# Reshaping a nanobody against the putative HNH nuclease YajD

The surface this nanobody covered on YajD, a putative HNH nuclease, combines helices and loops, with arginines, tyrosines and a histidine among its side chains. All structures and binding effects described here were computed, not measured.

Target sequence: MLKSCVYCGDIHDRKYVCDKKPNKQKVISKADKFRWTKAWQNKRKYIRDRDRHMCQVCLRELYNTQQRYNYTNIQVHHVVPLVEDFSKRLDDSNLISVCTYHHSMAERGEISREELFNIK

Starting nanobody: QVKLQESGGGLVQPGESLTLSCAVSVRNFERFSLGWYRQAPGKQREMVASISKDFDTYYLDSVKGRFTVSRDNTKNTVKLQMNSLKPEDTAIYYCNAWQWIGGKENDYWGQGTQVTVSS

In silico complex, binder last:
Amino acid sequence: MLKSCVYCGDIHDRKYVCDKKPNKQKVISKADKFRWTKAWQNKRKYIRDRDRHMCQVCLRELYNTQQRYNYTNIQVHHVVPLVEDFSKRLDDSNLISVCTYHHSMAERGEISREELFNIK
Amino acid sequence: QVKLQESGGGLVQPGESLTLSCAVSVRNFERFSLGWYRQAPGKQREMVASISKDFDTYYLDSVKGRFTVSRDNTKNTVKLQMNSLKPEDTAIYYCNAWQWIGGKENDYWGQGTQVTVSS
């Protein structure tokens, strides 16, 4: 099937990838670059150890917790997000280990930042 | 006073096994979670294995399938079976007992036992 190309003006097959079609290059965010640093990797390990590799919300039996001592799929969450305040990126008080379920709740605001700060 | 006493450390060849044991002198042992940590010279201490009061377990990725943590609530002991030992497992191993009560964490540590796997 032939189609006029919006990038070069020539007619070619619709499956043809035109040389003039812009490559969508992923923009590497400041947050992405930070997560690759040795400083973050070391801080993440420290926080995981502080939190005993457990979800801290589950440990306190909050928000539909099914397993109090939950070691499964644990992430280190920034209570104040990196995009909102990058200066808090390595602050121990801004970091907490949570499972995927409670991480999603925190991202949706169903667990308040005040609560998350008080848990630790 | 809570006392933790590790035993079972020593020098072994690669591929051999050791069993670490920790006697925990405490009231209500069954209410504590137990763990084994290790620290090699110049390295940060790391949790190797943990077993909660509810028998939920954690293992460090590099020891999964080789190490097994267990507890005996009648003898107030926690054990770490270490199979297929490697030189990188060389460290001082520490027993830890902890509980979470009323928003506070109480934890207690043994003095450690040396495990050396020859290279």

Numbering runs sequentially along each chain rather than following an antibody scheme. Initially, the nanobody's CDR2 loop lay against the target's His53, Tyr69 and Tyr71, while CDR3 reached the target's Arg52, Met54, Leu59 and Arg60. Each round mutated the best nanobody so far, called the parent sequence.

## Round 1: serine 50 to alanine, serine 52 to leucine, tyrosine 58 to valine, glutamate 105 to alanine

The binding prediction was a large loss. In the parent, CDR2's Ser50 hydrogen-bonded to the target's Tyr71, and CDR3's Glu105 formed a salt bridge with target Arg52. The replacements could do neither, but the variant had no reliable modelled placement, leaving the cause uncertain.

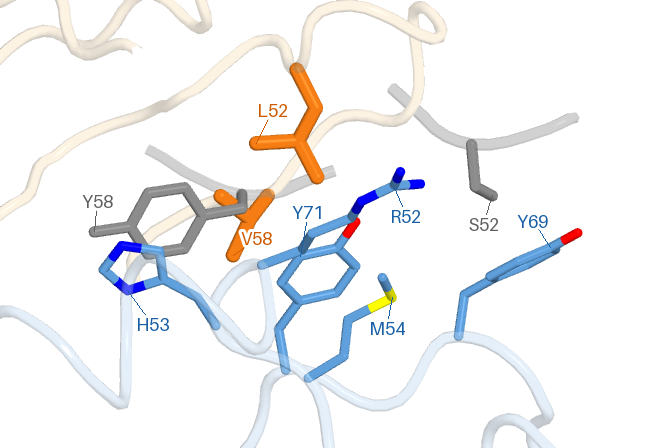
Tyrosine 58 to valine and serine 52 to leucine near target His53, Tyr69 and Tyr71, with old side chains gray, new ones orange and target residues blue. Throughout, dashed lines are the polar contacts of just the one model drawn; the text goes by what most predictions agree on, which may be fewer bonds.

## Round 2: serine 52 to asparagine, aspartate 54 to asparagine, tyrosine 58 to histidine, glutamate 105 to aspartate

Following these mutations, the complex showed severely impaired predicted binding. The nanobody's Ser52 and Asp54 had rested against target Tyr69, and its Tyr58 against target His53 and Tyr71. The chemical changes were modest, yet no trustworthy arrangement emerged to explain the loss.

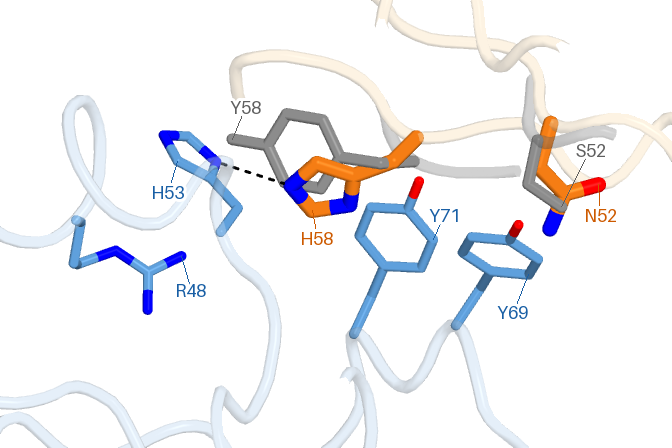
Tyrosine 58 to histidine and serine 52 to asparagine near target His53, Tyr69 and Tyr71.

## Round 3: serine 52 to threonine, lysine 53 to glutamate, aspartate 54 to glutamine, glycine 103 to arginine

This variant was predicted to gain affinity and became the parent sequence. All three CDR2 positions stayed against target Tyr69, and the new Glu53 added a hydrogen bond to it. Replacing lysine with an acid plausibly suited the nearby target Arg68, though no mutation was tested alone. CDR3's Arg103 made no lasting contact.

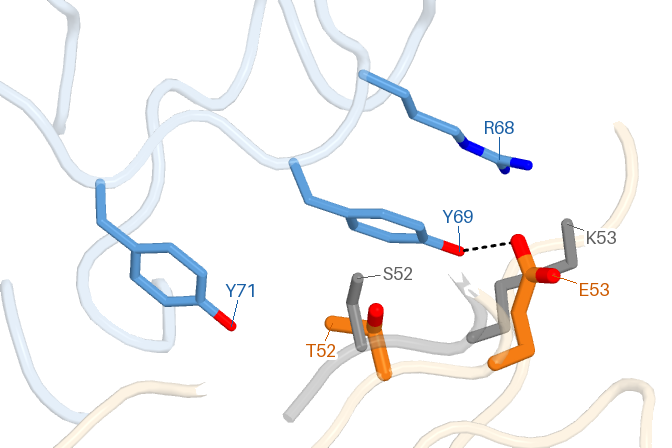
Lysine 53 to glutamate and serine 52 to threonine beside target Arg68, Tyr69 and Tyr71.

## Round 4: threonine 52 to tyrosine, tyrosine 58 to glutamine, tryptophan 98 to tyrosine, aspartate 107 to glutamine

The computed verdict was a heavy loss. CDR3's Trp98 had spanned the target's Arg52, Met54, Leu59 and Tyr69, while Asp107 paired with that arginine. A smaller ring and a missing charge may both have hurt, but the variant could not be placed reliably.

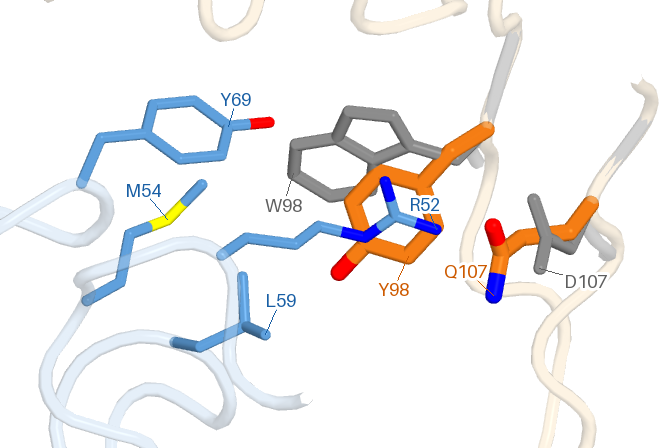
Tryptophan 98 to tyrosine and aspartate 107 to glutamine, overlaid on the parent's pose near target Arg52, Met54, Leu59 and Tyr69.

## Round 5: tryptophan 100 to leucine, glutamate 105 to leucine

With both CDR3 mutations, the complex showed improved predicted binding, and they were carried forward. Leu100 kept tryptophan's contacts with target Leu59 and Arg60. Leu105 traded a salt bridge to target Arg52 for nonpolar contact with Arg52 and Leu59.

Elsewhere, the nanobody's Glu53 gained a salt bridge to target Arg68, and its Arg103 engaged target Arg60 and Leu62. The loops may have settled more snugly, outweighing lost hydrogen bonds to target Arg52, Arg68 and Tyr71.

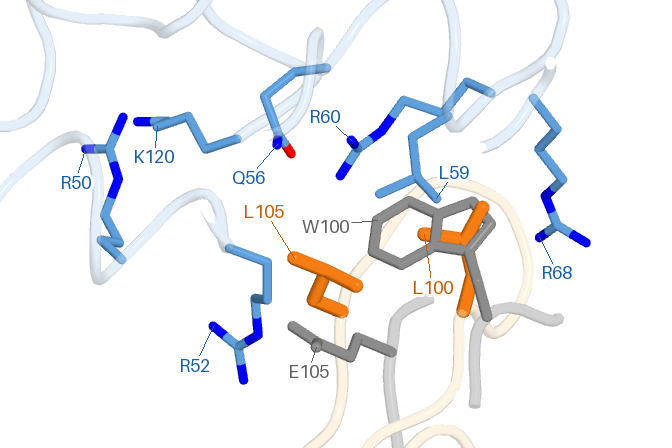
Tryptophan 100 to leucine and glutamate 105 to leucine near target Arg52, Leu59 and Arg60.

## Round 6: threonine 52 to asparagine, leucine 105 to arginine, aspartate 107 to leucine

This variant was expected to lose much of its affinity. It removed the nanobody's acid facing target Arg52 and added a positive charge nearby. Repulsion was plausible, although no dependable model of the complex supported it.

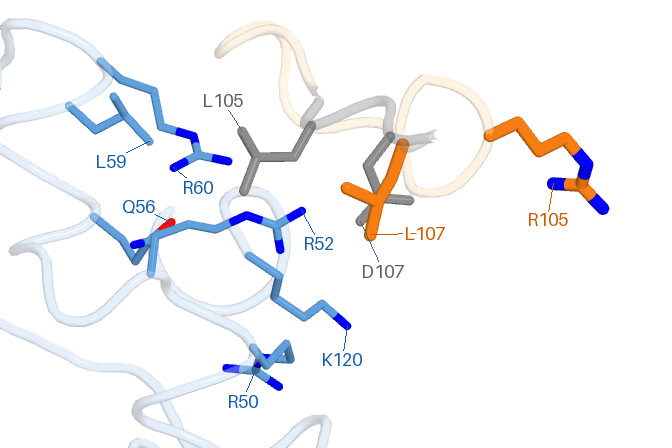
Leucine 105 to arginine and aspartate 107 to leucine, overlaid on the parent's pose near target Arg52 and Leu59.

## Round 7: glutamine 54 to tyrosine, tyrosine 58 to histidine, aspartate 107 to tryptophan

The predicted result was a loss. The nanobody's Tyr54 still met target Tyr69, and its His58 preserved the contacts with target His53 and Tyr71. Trp107 lay against target Arg52 without balancing its charge, making the missing salt bridge a likely contributor.

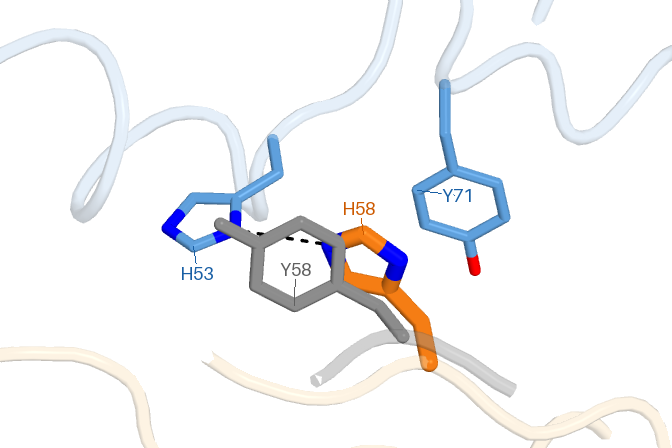
Tyrosine 58 to histidine beside target His53 and Tyr71.

## Round 8: asparagine 96 to tyrosine, aspartate 107 to phenylalanine

After these CDR3 mutations, modelled binding was far weaker. Tyr96 pressed against target Arg52, which asparagine had only grazed, but Phe107 lost steady contact with the target. Aromatic contact apparently could not replace the charge pair.

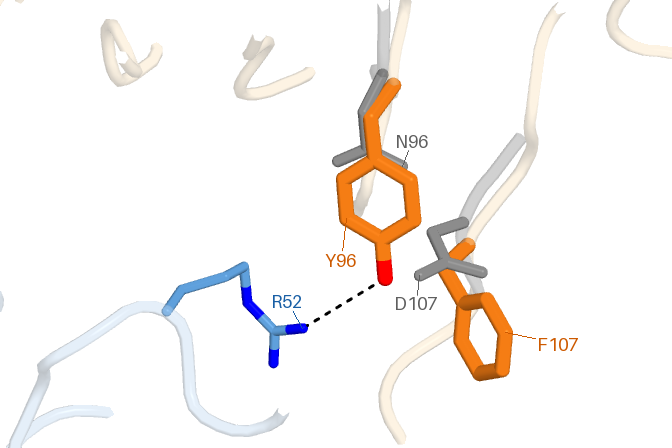
Aspartate 107 to phenylalanine and asparagine 96 to tyrosine around target Arg52.

## Round 9: glutamate 53 to glutamine, tyrosine 58 to arginine, aspartate 107 to asparagine

This variant was predicted to lose affinity sharply. The nanobody's Gln53 scarcely reached target Arg68 and Tyr69, and its Asn107 offered target Arg52 only a hydrogen bond. Its Arg58 also brought positive charge close to target Arg48. Each change plausibly worsened the match to this basic surface.

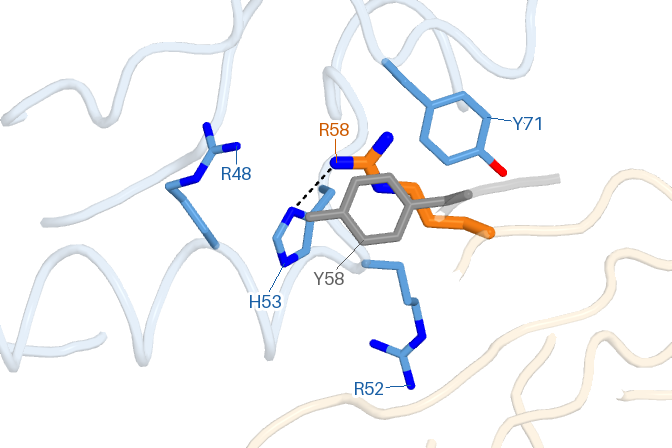
Tyrosine 58 to arginine near target Arg48, His53 and Tyr71.

## Round 10: glutamate 53 to alanine, leucine 100 to tyrosine, arginine 103 to glycine

The computed call was a loss. The nanobody's Tyr100 hydrogen-bonded to target Arg60 but left Leu59. Its Ala53 gave up the salt bridge to target Arg68, while Gly103 abandoned arginine's contacts with target Arg60, Leu62, Glu115 and Ile119. Stripping two long side chains probably cost more than tyrosine returned.

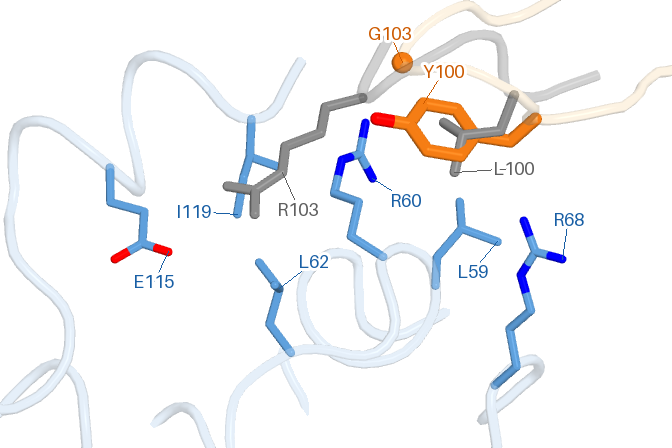
Leucine 100 to tyrosine and arginine 103 to glycine near target Leu59, Arg60, Leu62 and Glu115.

## Round 11: aspartate 56 to arginine, arginine 103 to leucine

Following this pair, predicted binding was essentially unchanged, and the parent stayed. CDR2's Arg56 touched target Tyr69 as aspartate had. CDR3's Leu103 lost target Leu62 and the Glu115 salt bridge but kept Arg60 and Ile119. That bridge seemed dispensable, unless the other mutation compensated.

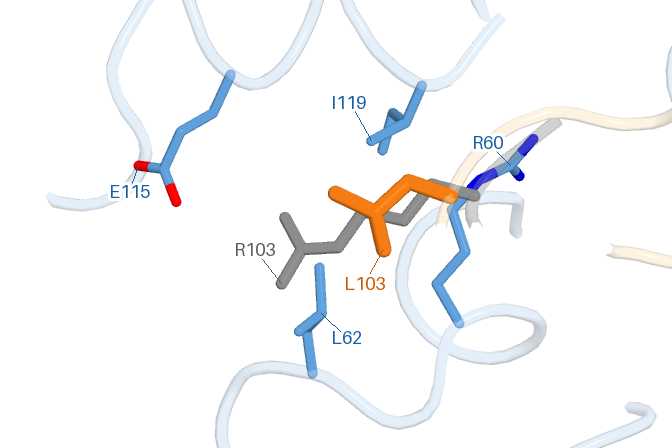
Arginine 103 to leucine near target Arg60, Leu62, Glu115 and Ile119.

## Round 12: serine 33 to glycine, aspartate 56 to leucine, tyrosine 58 to leucine

This variant was predicted to gain affinity and replaced the parent sequence. CDR1's Ser33 had only brushed target Tyr69, and glycine made no steady contact. In CDR2, Leu56 lay against target Tyr69, and Leu58 against target His53 and Tyr71, giving up tyrosine's hydrogen bond to the histidine.

The nanobody's framework residues Tyr37 and Met47 gained contact with target Asp49, while its Leu105 loosened. Leucines may have suited the target's rings, though the credit belonged to the trio together.

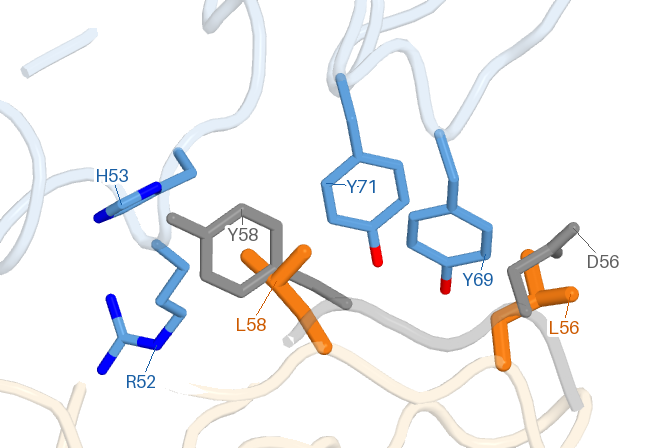
Tyrosine 58 to leucine and aspartate 56 to leucine against target His53, Tyr69 and Tyr71.

## Round 13: glutamate 53 to lysine, leucine 58 to phenylalanine, leucine 100 to methionine, leucine 105 to isoleucine

The binding forecast was a loss. The nanobody's Phe58 and Met100 kept their predecessors' partners, and Ile105 moved against target Arg52. Its Lys53, however, put a like charge beside target Arg68 and lost target Tyr69, the most evident liability.

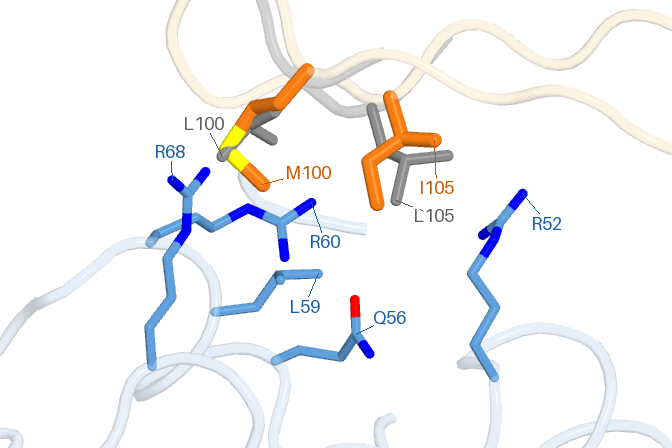
Leucine 100 to methionine and leucine 105 to isoleucine near target Arg52, Leu59 and Arg60.

## Round 14: threonine 52 to serine, leucine 56 to lysine, leucine 100 to methionine, aspartate 107 to glutamate

With these mutations, the complex showed impaired predicted binding, although the nanobody's Glu107 retained the salt bridge to target Arg52. Its Ser52 and Lys56 left target Tyr69, and Met100 exchanged target Arg60 for Arg68. Salt bridges from its Glu53 and Arg103 also vanished, suggesting a disturbance across both loops.

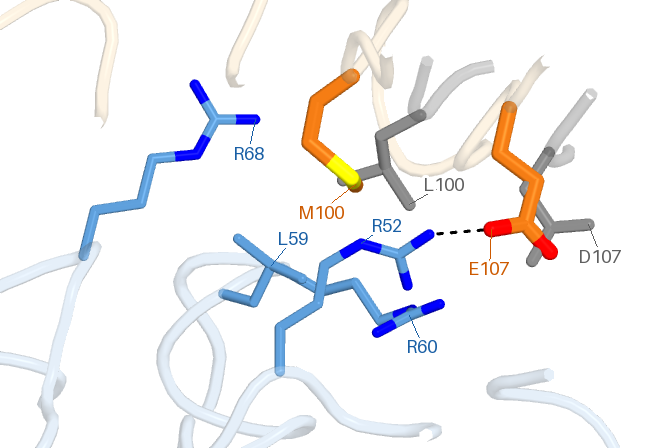
Leucine 100 to methionine and aspartate 107 to glutamate near target Arg52, Leu59, Arg60 and Arg68.

## Round 15: threonine 52 to serine, leucine 56 to aspartate, leucine 100 to tyrosine, leucine 105 to tyrosine

This variant was expected to suffer a large drop in affinity. The nanobody's Tyr100 kept leucine's partners, and Tyr105 hydrogen-bonded to target Arg52, but Asp56 only skimmed target Tyr69. Its Trp98 also lost target Leu59, and Arg103 lost target Arg60. The bulkier rings may have unsettled CDR3.

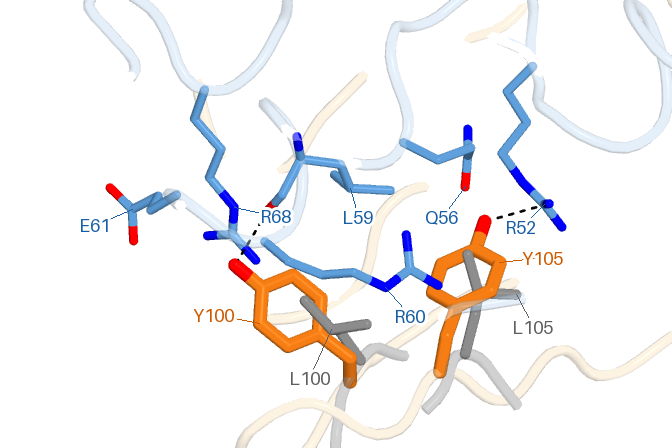
Leucine 100 to tyrosine and leucine 105 to tyrosine near target Arg52, Leu59 and Arg60.

## Round 16: threonine 52 to lysine, glutamine 54 to isoleucine, asparagine 96 to glutamine

The computed outcome was a loss. The nanobody's Lys52 hydrogen-bonded to target Tyr69, but Ile54 left that ring, and Gln96 dropped asparagine's hydrogen bond to target Arg52. Its Glu53 lost its bonds to target Arg68 and Tyr69, perhaps displaced by the neighboring lysine.

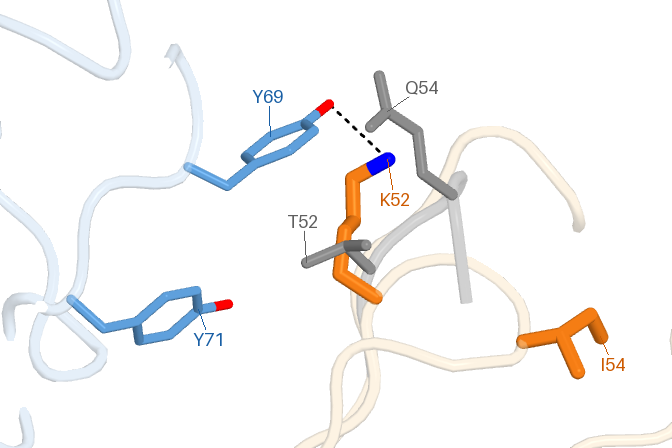
Threonine 52 to lysine and glutamine 54 to isoleucine beside target Tyr69 and Tyr71.

## Round 17: leucine 100 to arginine, arginine 103 to serine, aspartate 107 to phenylalanine

After these CDR3 mutations, predicted binding deteriorated greatly. They put positive charge where leucine had met target Arg60, shortened position 103 and removed the acid facing target Arg52. Without a credible placement, their separate effects remained unknown.

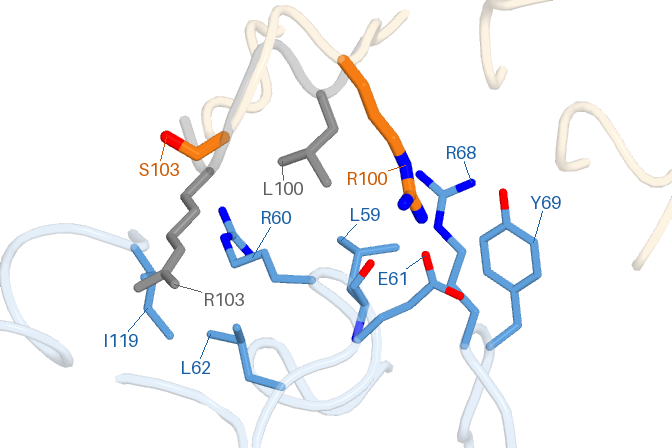
Leucine 100 to arginine and arginine 103 to serine, overlaid on the parent's pose near target Leu59, Arg60 and Leu62.

## The final design and what YajD wants

The best design came from round 12 and combined the mutations of rounds 3, 5 and 12. Its interface was modelled confidently, with predicted binding far better than the starting nanobody's.

Final nanobody: QVKLQESGGGLVQPGESLTLSCAVSVRNFERFGLGWYRQAPGKQREMVASITEQFLTLYLDSVKGRFTVSRDNTKNTVKLQMNSLKPEDTAIYYCNAWQLIGRKLNDYWGQGTQVTVSS

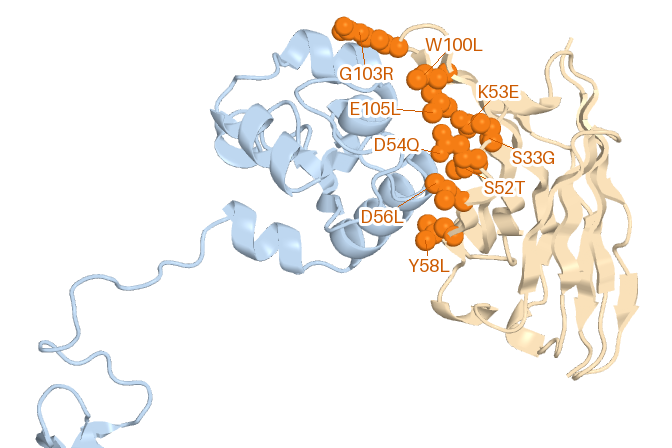
The final complex, with the target pale blue, the nanobody pale orange and mutated side chains as orange spheres.

The predictions favored acids facing the target's arginines: nanobody Asp107 for Arg52, and Glu53 for Arg68. Every variant that changed either fared worse, though always alongside other mutations. The nanobody's Asn96 and broad Trp98 ring also met target Arg52, and its framework added contacts with target Asn42, Lys45 and Asp49.

Around the target's His53, Tyr69 and Tyr71, the favored CDR2 carried Thr52, Gln54 and leucines at 56 and 58. In CDR3, the predictions favored leucines at 100 and 105, near target Leu59, and a substantial side chain at 103, arginine or possibly leucine, against target Arg60 and Ile119.

They disfavored neutralizing either acid, placing positive charges beside target Arg48, Arg52 or Arg68, and combinations that put bulky side chains at nanobody position 52 or returned aromatic rings to position 100.